The starting design is a 72-residue helical minibinder that rests its second and third helices against a largely helical face of its target, a STAS domain-containing protein from Chloroflexota.

Target sequence: MAKDVQFRQDGKIGFLDFPRDVIAQTRESAYAAFNQLSVSKVEIVAMNFETSDYLNSAGIGLVISLVEDANRAGRRVFAYGLSSHYRKLFSMVGLTERLSLVANEQAMRDKLNPPPPPEEVKKEEPKKEEPKS

Starting design: MRRSREEVFRELERLFRRLLRELEEEEEREGIDGEFIRNIKRMYRRAREKLERIDDEEEFREKYEIVKELFR

Binder M43 and L70 sit against a nonpolar patch formed by target I60, I64, L89 and V93. Several binder residues surround target M92, and salt bridges reach target R27, E68, K88 and E97.

All structures and outcomes here come from computation, not from measurement. Each candidate makes one substitution in the running best binder, which is the starting design until a candidate is predicted to beat it.

Binder E62, on helix 3, forms a salt bridge with target K88. Does E62K improve or worsen binding?

Prediction: It worsens it greatly. K62 finds no steady partner, and binder D33 loses its salt bridge to target R27. Placing one lysine near another probably turns attraction into repulsion.

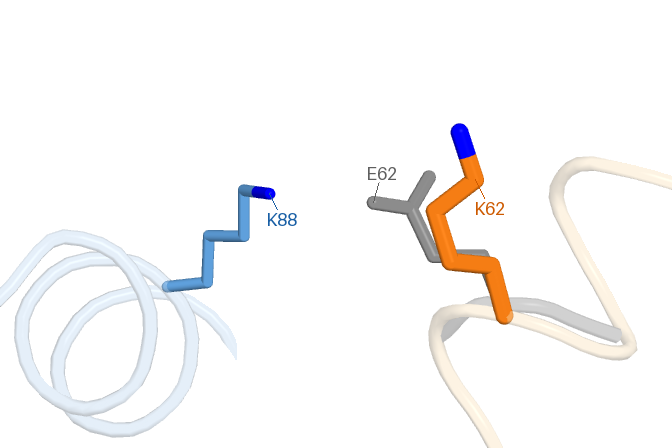
E62K beside target K88, with the old side chain gray, the new one orange and the target blue. Throughout, dashed lines are the polar contacts of just the one model drawn; the text follows the consensus of the predictions, so the two can differ.

Binder E35, on helix 2, lies near the like charges of target E68 and D69. Would E35K make a stronger or a weaker candidate?

Prediction: Neither; it seems equivalent and is not kept. K35 pairs with target D69, while the bridge from binder D33 to target R27 disappears. The gain and loss may cancel.

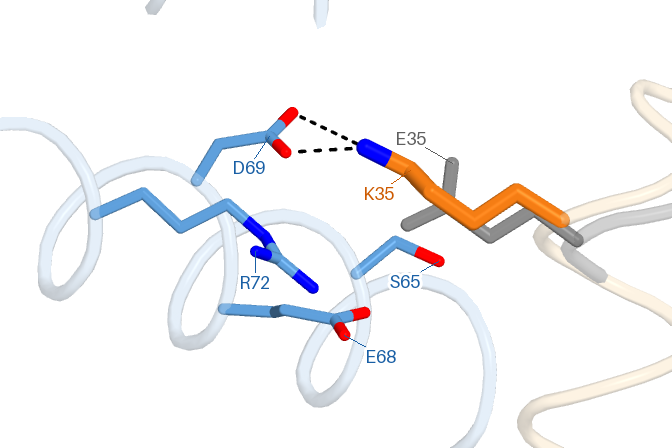
E35K with target S65, E68, D69 and R72.

Binder L51, on helix 2, rests against target M92. How does L51I stack up against the running best?

Prediction: Far behind it. I51 only grazes M92, and binder A47 loses its backbone hydrogen bond to that residue. Isoleucine branches closer to the backbone than leucine, which may spoil the fit.

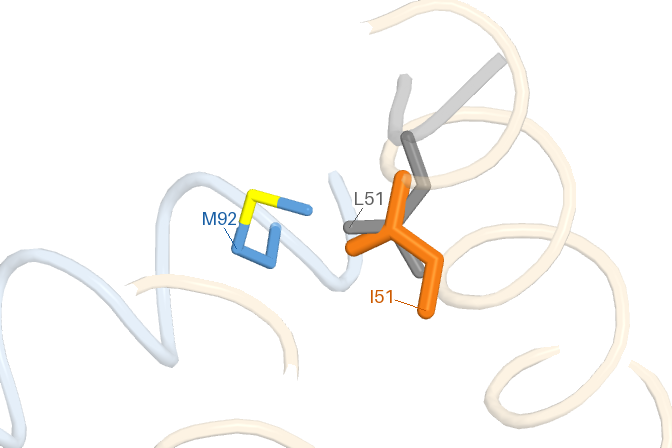
L51I beside target M92.

Binder R42, on helix 2, pairs with target E68 but also lies near target R98. If I introduce R42H, does binding go down?

Prediction: No, it goes up, and R42H joins the running best. H42 lies against target I64. Binder E35 trades its acidic neighbors for a salt bridge to target R27 and hydrogen bonds to target Y31 and S65. Both this network and reduced repulsion from R98 may contribute.

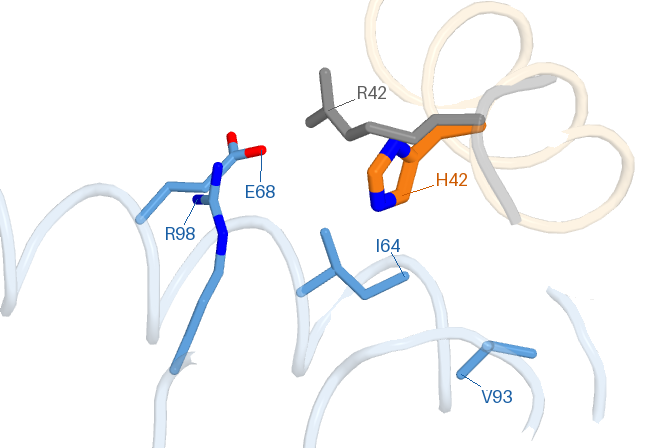
R42H with target I64, E68, V93 and R98.

Binder R46, on helix 2, leans on target V93 and forms a salt bridge with target E97. Can you tell whether R46H improves or worsens binding?

Prediction: It worsens it. H46 touches target V93 and G94, but neither it nor binder K50 now pairs with E97. A shorter, mostly neutral side chain seems a poor partner for this acidic edge.

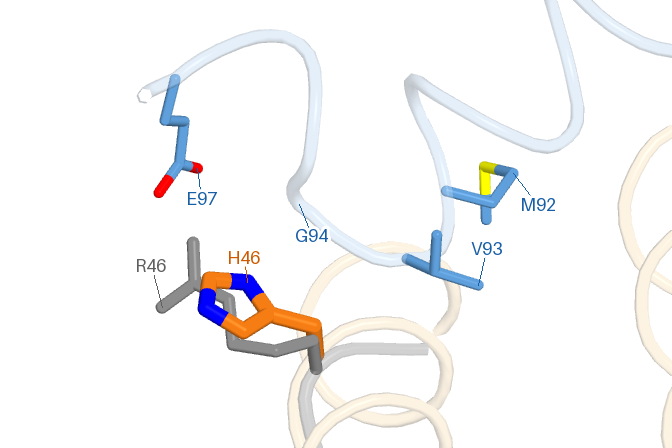
R46H with target M92, V93, G94 and E97.

Would R46F, which replaces that same arginine with a nonpolar ring, make a stronger or a weaker candidate?

Prediction: Weaker, it seems. F46 spreads over target M92, V93, G94 and E97 but cannot form a salt bridge, and binder E35 lets go of target R27 and Y31. Extra packing apparently does not repay the polar losses.

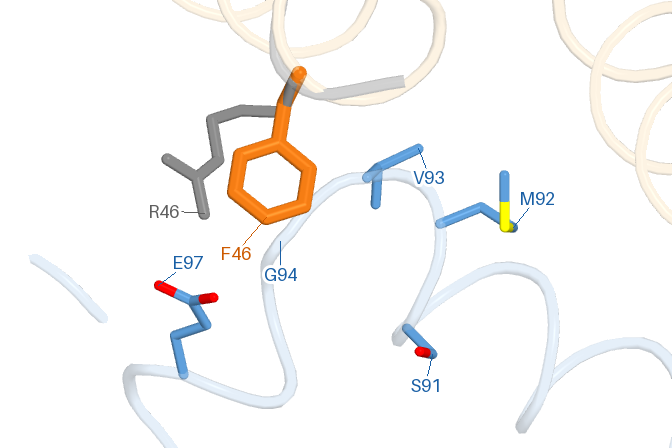
R46F with target S91, M92, V93, G94 and E97.

Binder M43, on helix 2, nestles among target I60, I64 and V93. How does M43N compare with the running best?

Prediction: Far behind it. The binder cannot be placed reliably, so its new contacts are unknown. A short, polar amide is probably ill suited to this nonpolar patch.

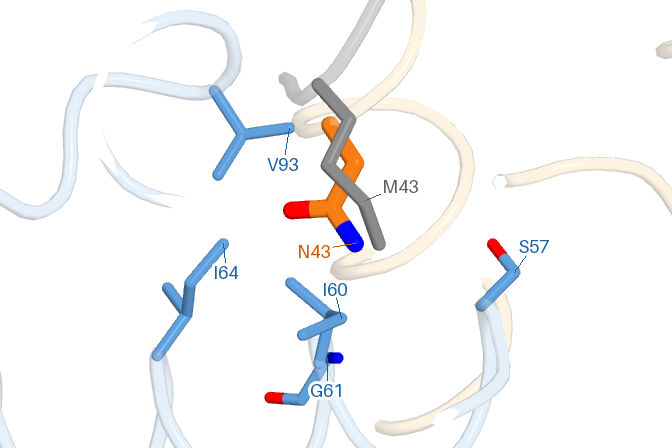
M43N with target I60, I64 and V93.

If I instead introduce M43V, putting a small nonpolar residue at that patch, does binding go down?

Prediction: Yes, it drops sharply. V43 keeps target V93 but loses I60 and I64, which suggests that the position needs reach as well as nonpolar character.

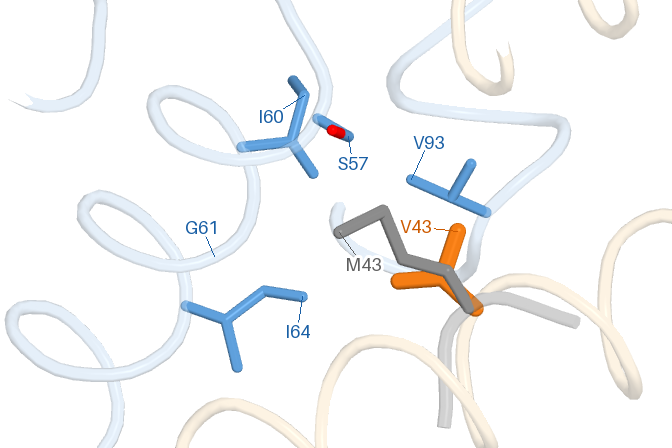
M43V with target I60, I64 and V93.

In the running best, binder E69 on helix 3 hydrogen-bonds to target H85. Does E69Q improve or worsen binding?

Prediction: It worsens it. Q69 makes no lasting contact, and binder E35 loses its hydrogen bond to target Y31. The charged carboxylate may hold the histidine better than a neutral amide does.

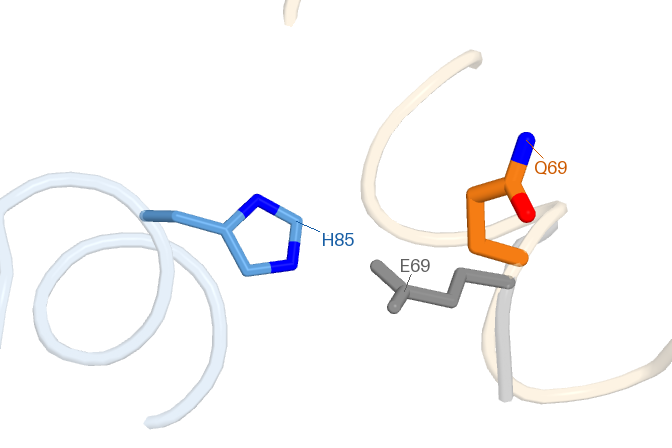
E69Q beside target H85.

Binder K50, on helix 2, lies along target S91 and M92 and pairs with target E97. Would K50H make a stronger or a weaker candidate?

Prediction: Much weaker, it seems. H50 retains only M92, the binder shifts, and both salt bridges to target R27 vanish. Histidine likely lacks the length and charge to span this site.

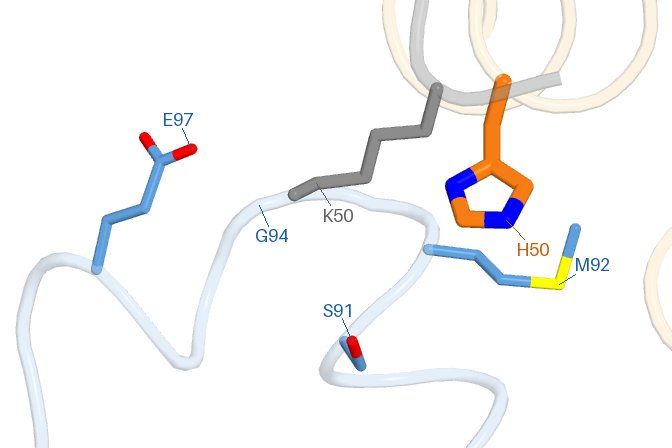
K50H with target S91, M92, G94 and E97.

Binder A47, on helix 2, shares a backbone-to-backbone hydrogen bond with target M92. How does A47I stack up against the running best?

Prediction: Far behind it. I47 presses on target V93 in place of that bond, and binder E35 loses target R27, Y31 and S65. The added bulk probably keeps the two backbones apart.

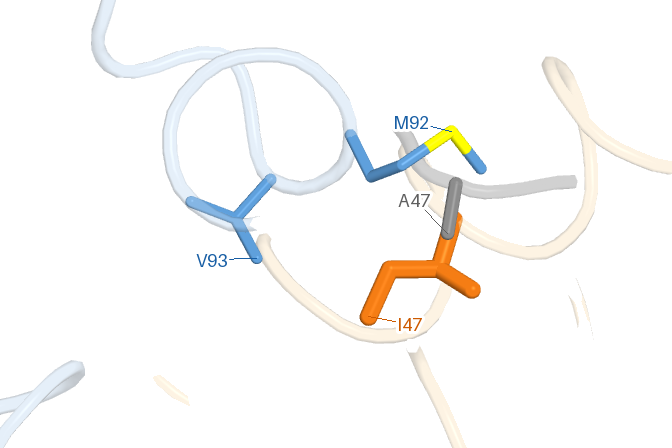
A47I with target M92 and V93.

If I introduce M43F, placing an aromatic ring where methionine meets target I60, I64 and V93, does binding go down?

Prediction: Yes, it drops steeply. F43 touches all three, plus target S57, but the binder moves and its E35 leaves its partners for target R72. The rigid ring seems to fit only by displacing the rest of the interface.

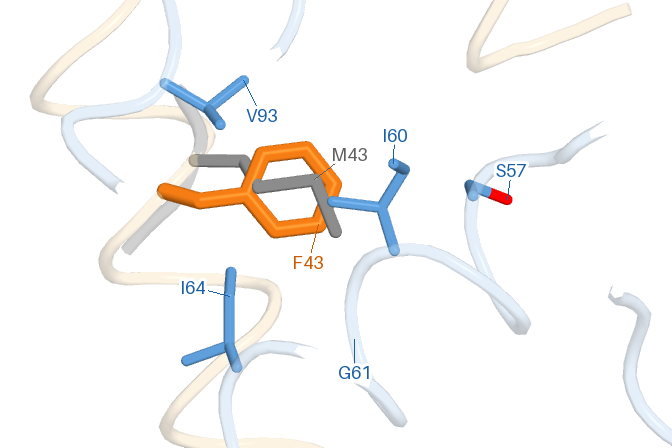
M43F with target S57, I60, I64 and V93.

K50T puts a short, polar residue in place of the lysine that spans target S91, M92 and E97. Does it improve or worsen binding?

Prediction: It worsens it greatly. T50 touches M92 and hydrogen-bonds to its backbone, but this position's bridge to E97 is gone, as is the polar network of binder E35. As with histidine, lost reach and charge are plausible causes.

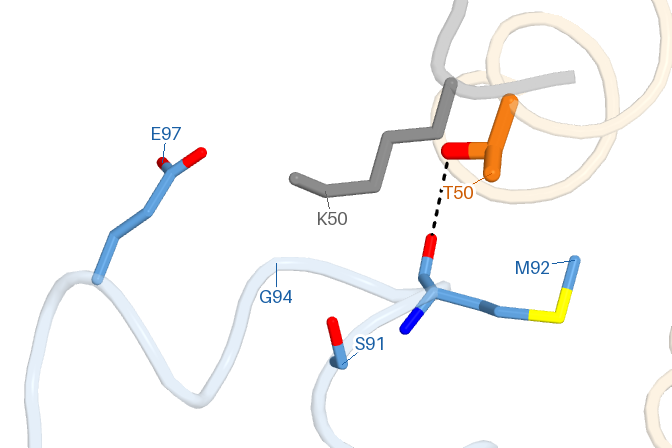
K50T with target S91, M92, G94 and E97.

Binder E26, on helix 1, has no stable contact with the target. Would E26R make a stronger or a weaker candidate?

Prediction: Stronger, it seems, and E26R is carried forward alongside R42H. R26 has no stable contact either, and binder D33 loses its bridge to target R27. The contacts do not explain the gain.

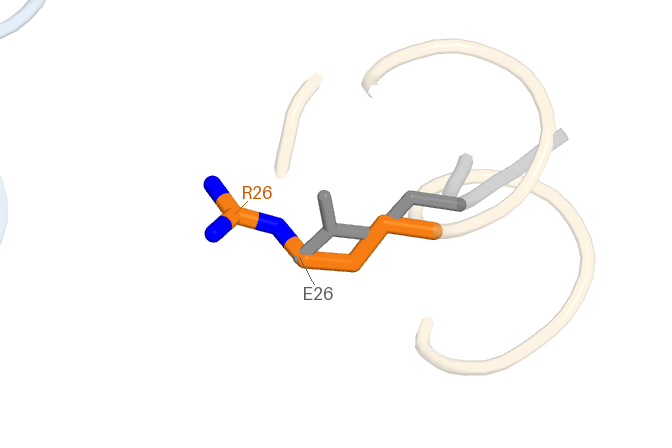
E26R, with no target residue near enough to be drawn.

Binder F36, on helix 2, now rests on target S57 and A58. How does F36L compare with the running best?

Prediction: Roughly level, so F36 stays. L36 keeps only A58, but binder I40 picks up S57 and binder D33 pairs with target R27 again, which may make up for the missing ring.

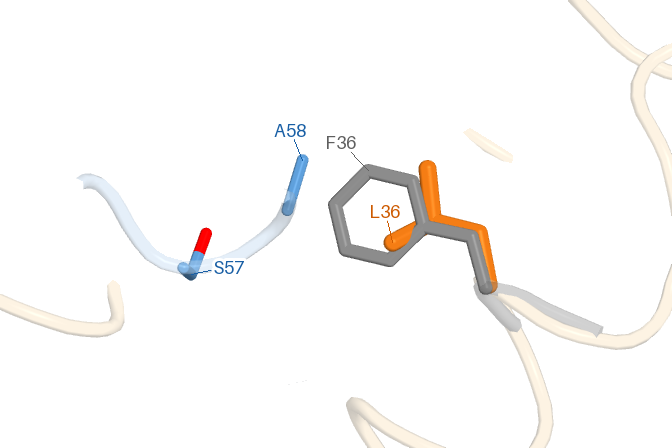
F36L with target S57 and A58.

If I introduce R46G, removing the side chain that meets target V93 and E97, does binding go down?

Prediction: Yes, it drops sharply. G46 merely brushes target M92. Histidine and phenylalanine at least kept some packing here, whereas glycine gives up both packing and charge and may also loosen the helix.

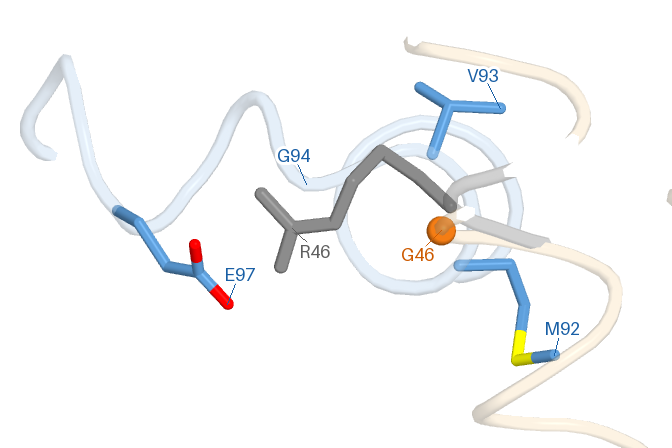
R46G with target M92, V93, G94 and E97.

Binder L70, on helix 3, sits against target S57 and L89, and its backbone hydrogen-bonds to S57. Does L70S improve or worsen binding?

Prediction: It worsens it greatly. S70 still touches L89 and adds a backbone hydrogen bond to S57, but binder E35 and N39 lose hydrogen bonds to target S65 and G61, respectively. Serine probably covers too little of the nonpolar surface.

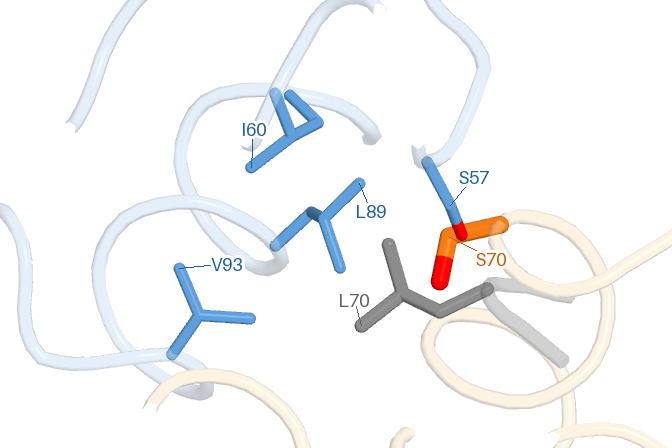
L70S with target S57, I60, L89 and V93.

The best design overall is E26R/R42H. It is predicted to bind far better than the starting design, and its interface is modelled with confidence.

Final design: MRRSREEVFRELERLFRRLLRELEEREEREGIDGEFIRNIKHMYRRAREKLERIDDEEEFREKYEIVKELFR

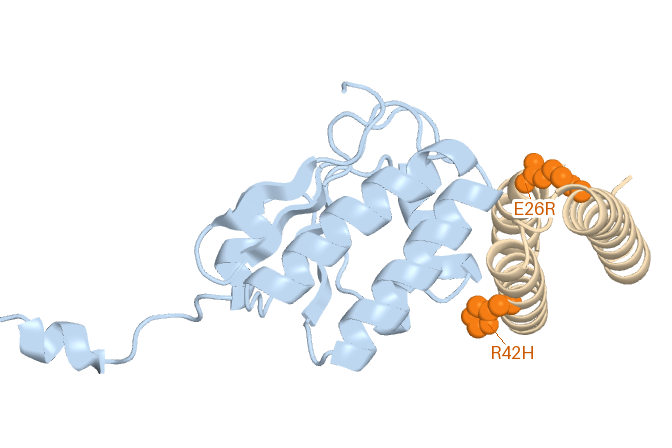
The final complex, with the target pale blue, the binder pale orange and the E26R/R42H side chains as orange spheres.

For this target, the predictions favor a closely fitted nonpolar center. Binder position 43 does best with flexible methionine against target I60, I64 and V93, and position 70 with leucine against target S57 and L89. Beside target M92, the preference is for small alanine at binder 47 and leucine at 51.

Around that center, they favor matched polar partners: long, positive R46 and K50 for target E97, acidic E62 for target K88, and E69 for target H85. Histidine at binder 42 goes with E35 engaging target R27, Y31 and S65, although H42 itself is not among the final contacts. Arginine at binder 26 helps for reasons that remain unclear, and position 36 accepts either phenylalanine or leucine.

The predictions argue against shortening or stiffening the side chain at binder 43, enlarging 47, shrinking 70, or removing the charges that face target E97 and K88. A new local contact is a poor guide when it comes at the expense of the fit elsewhere.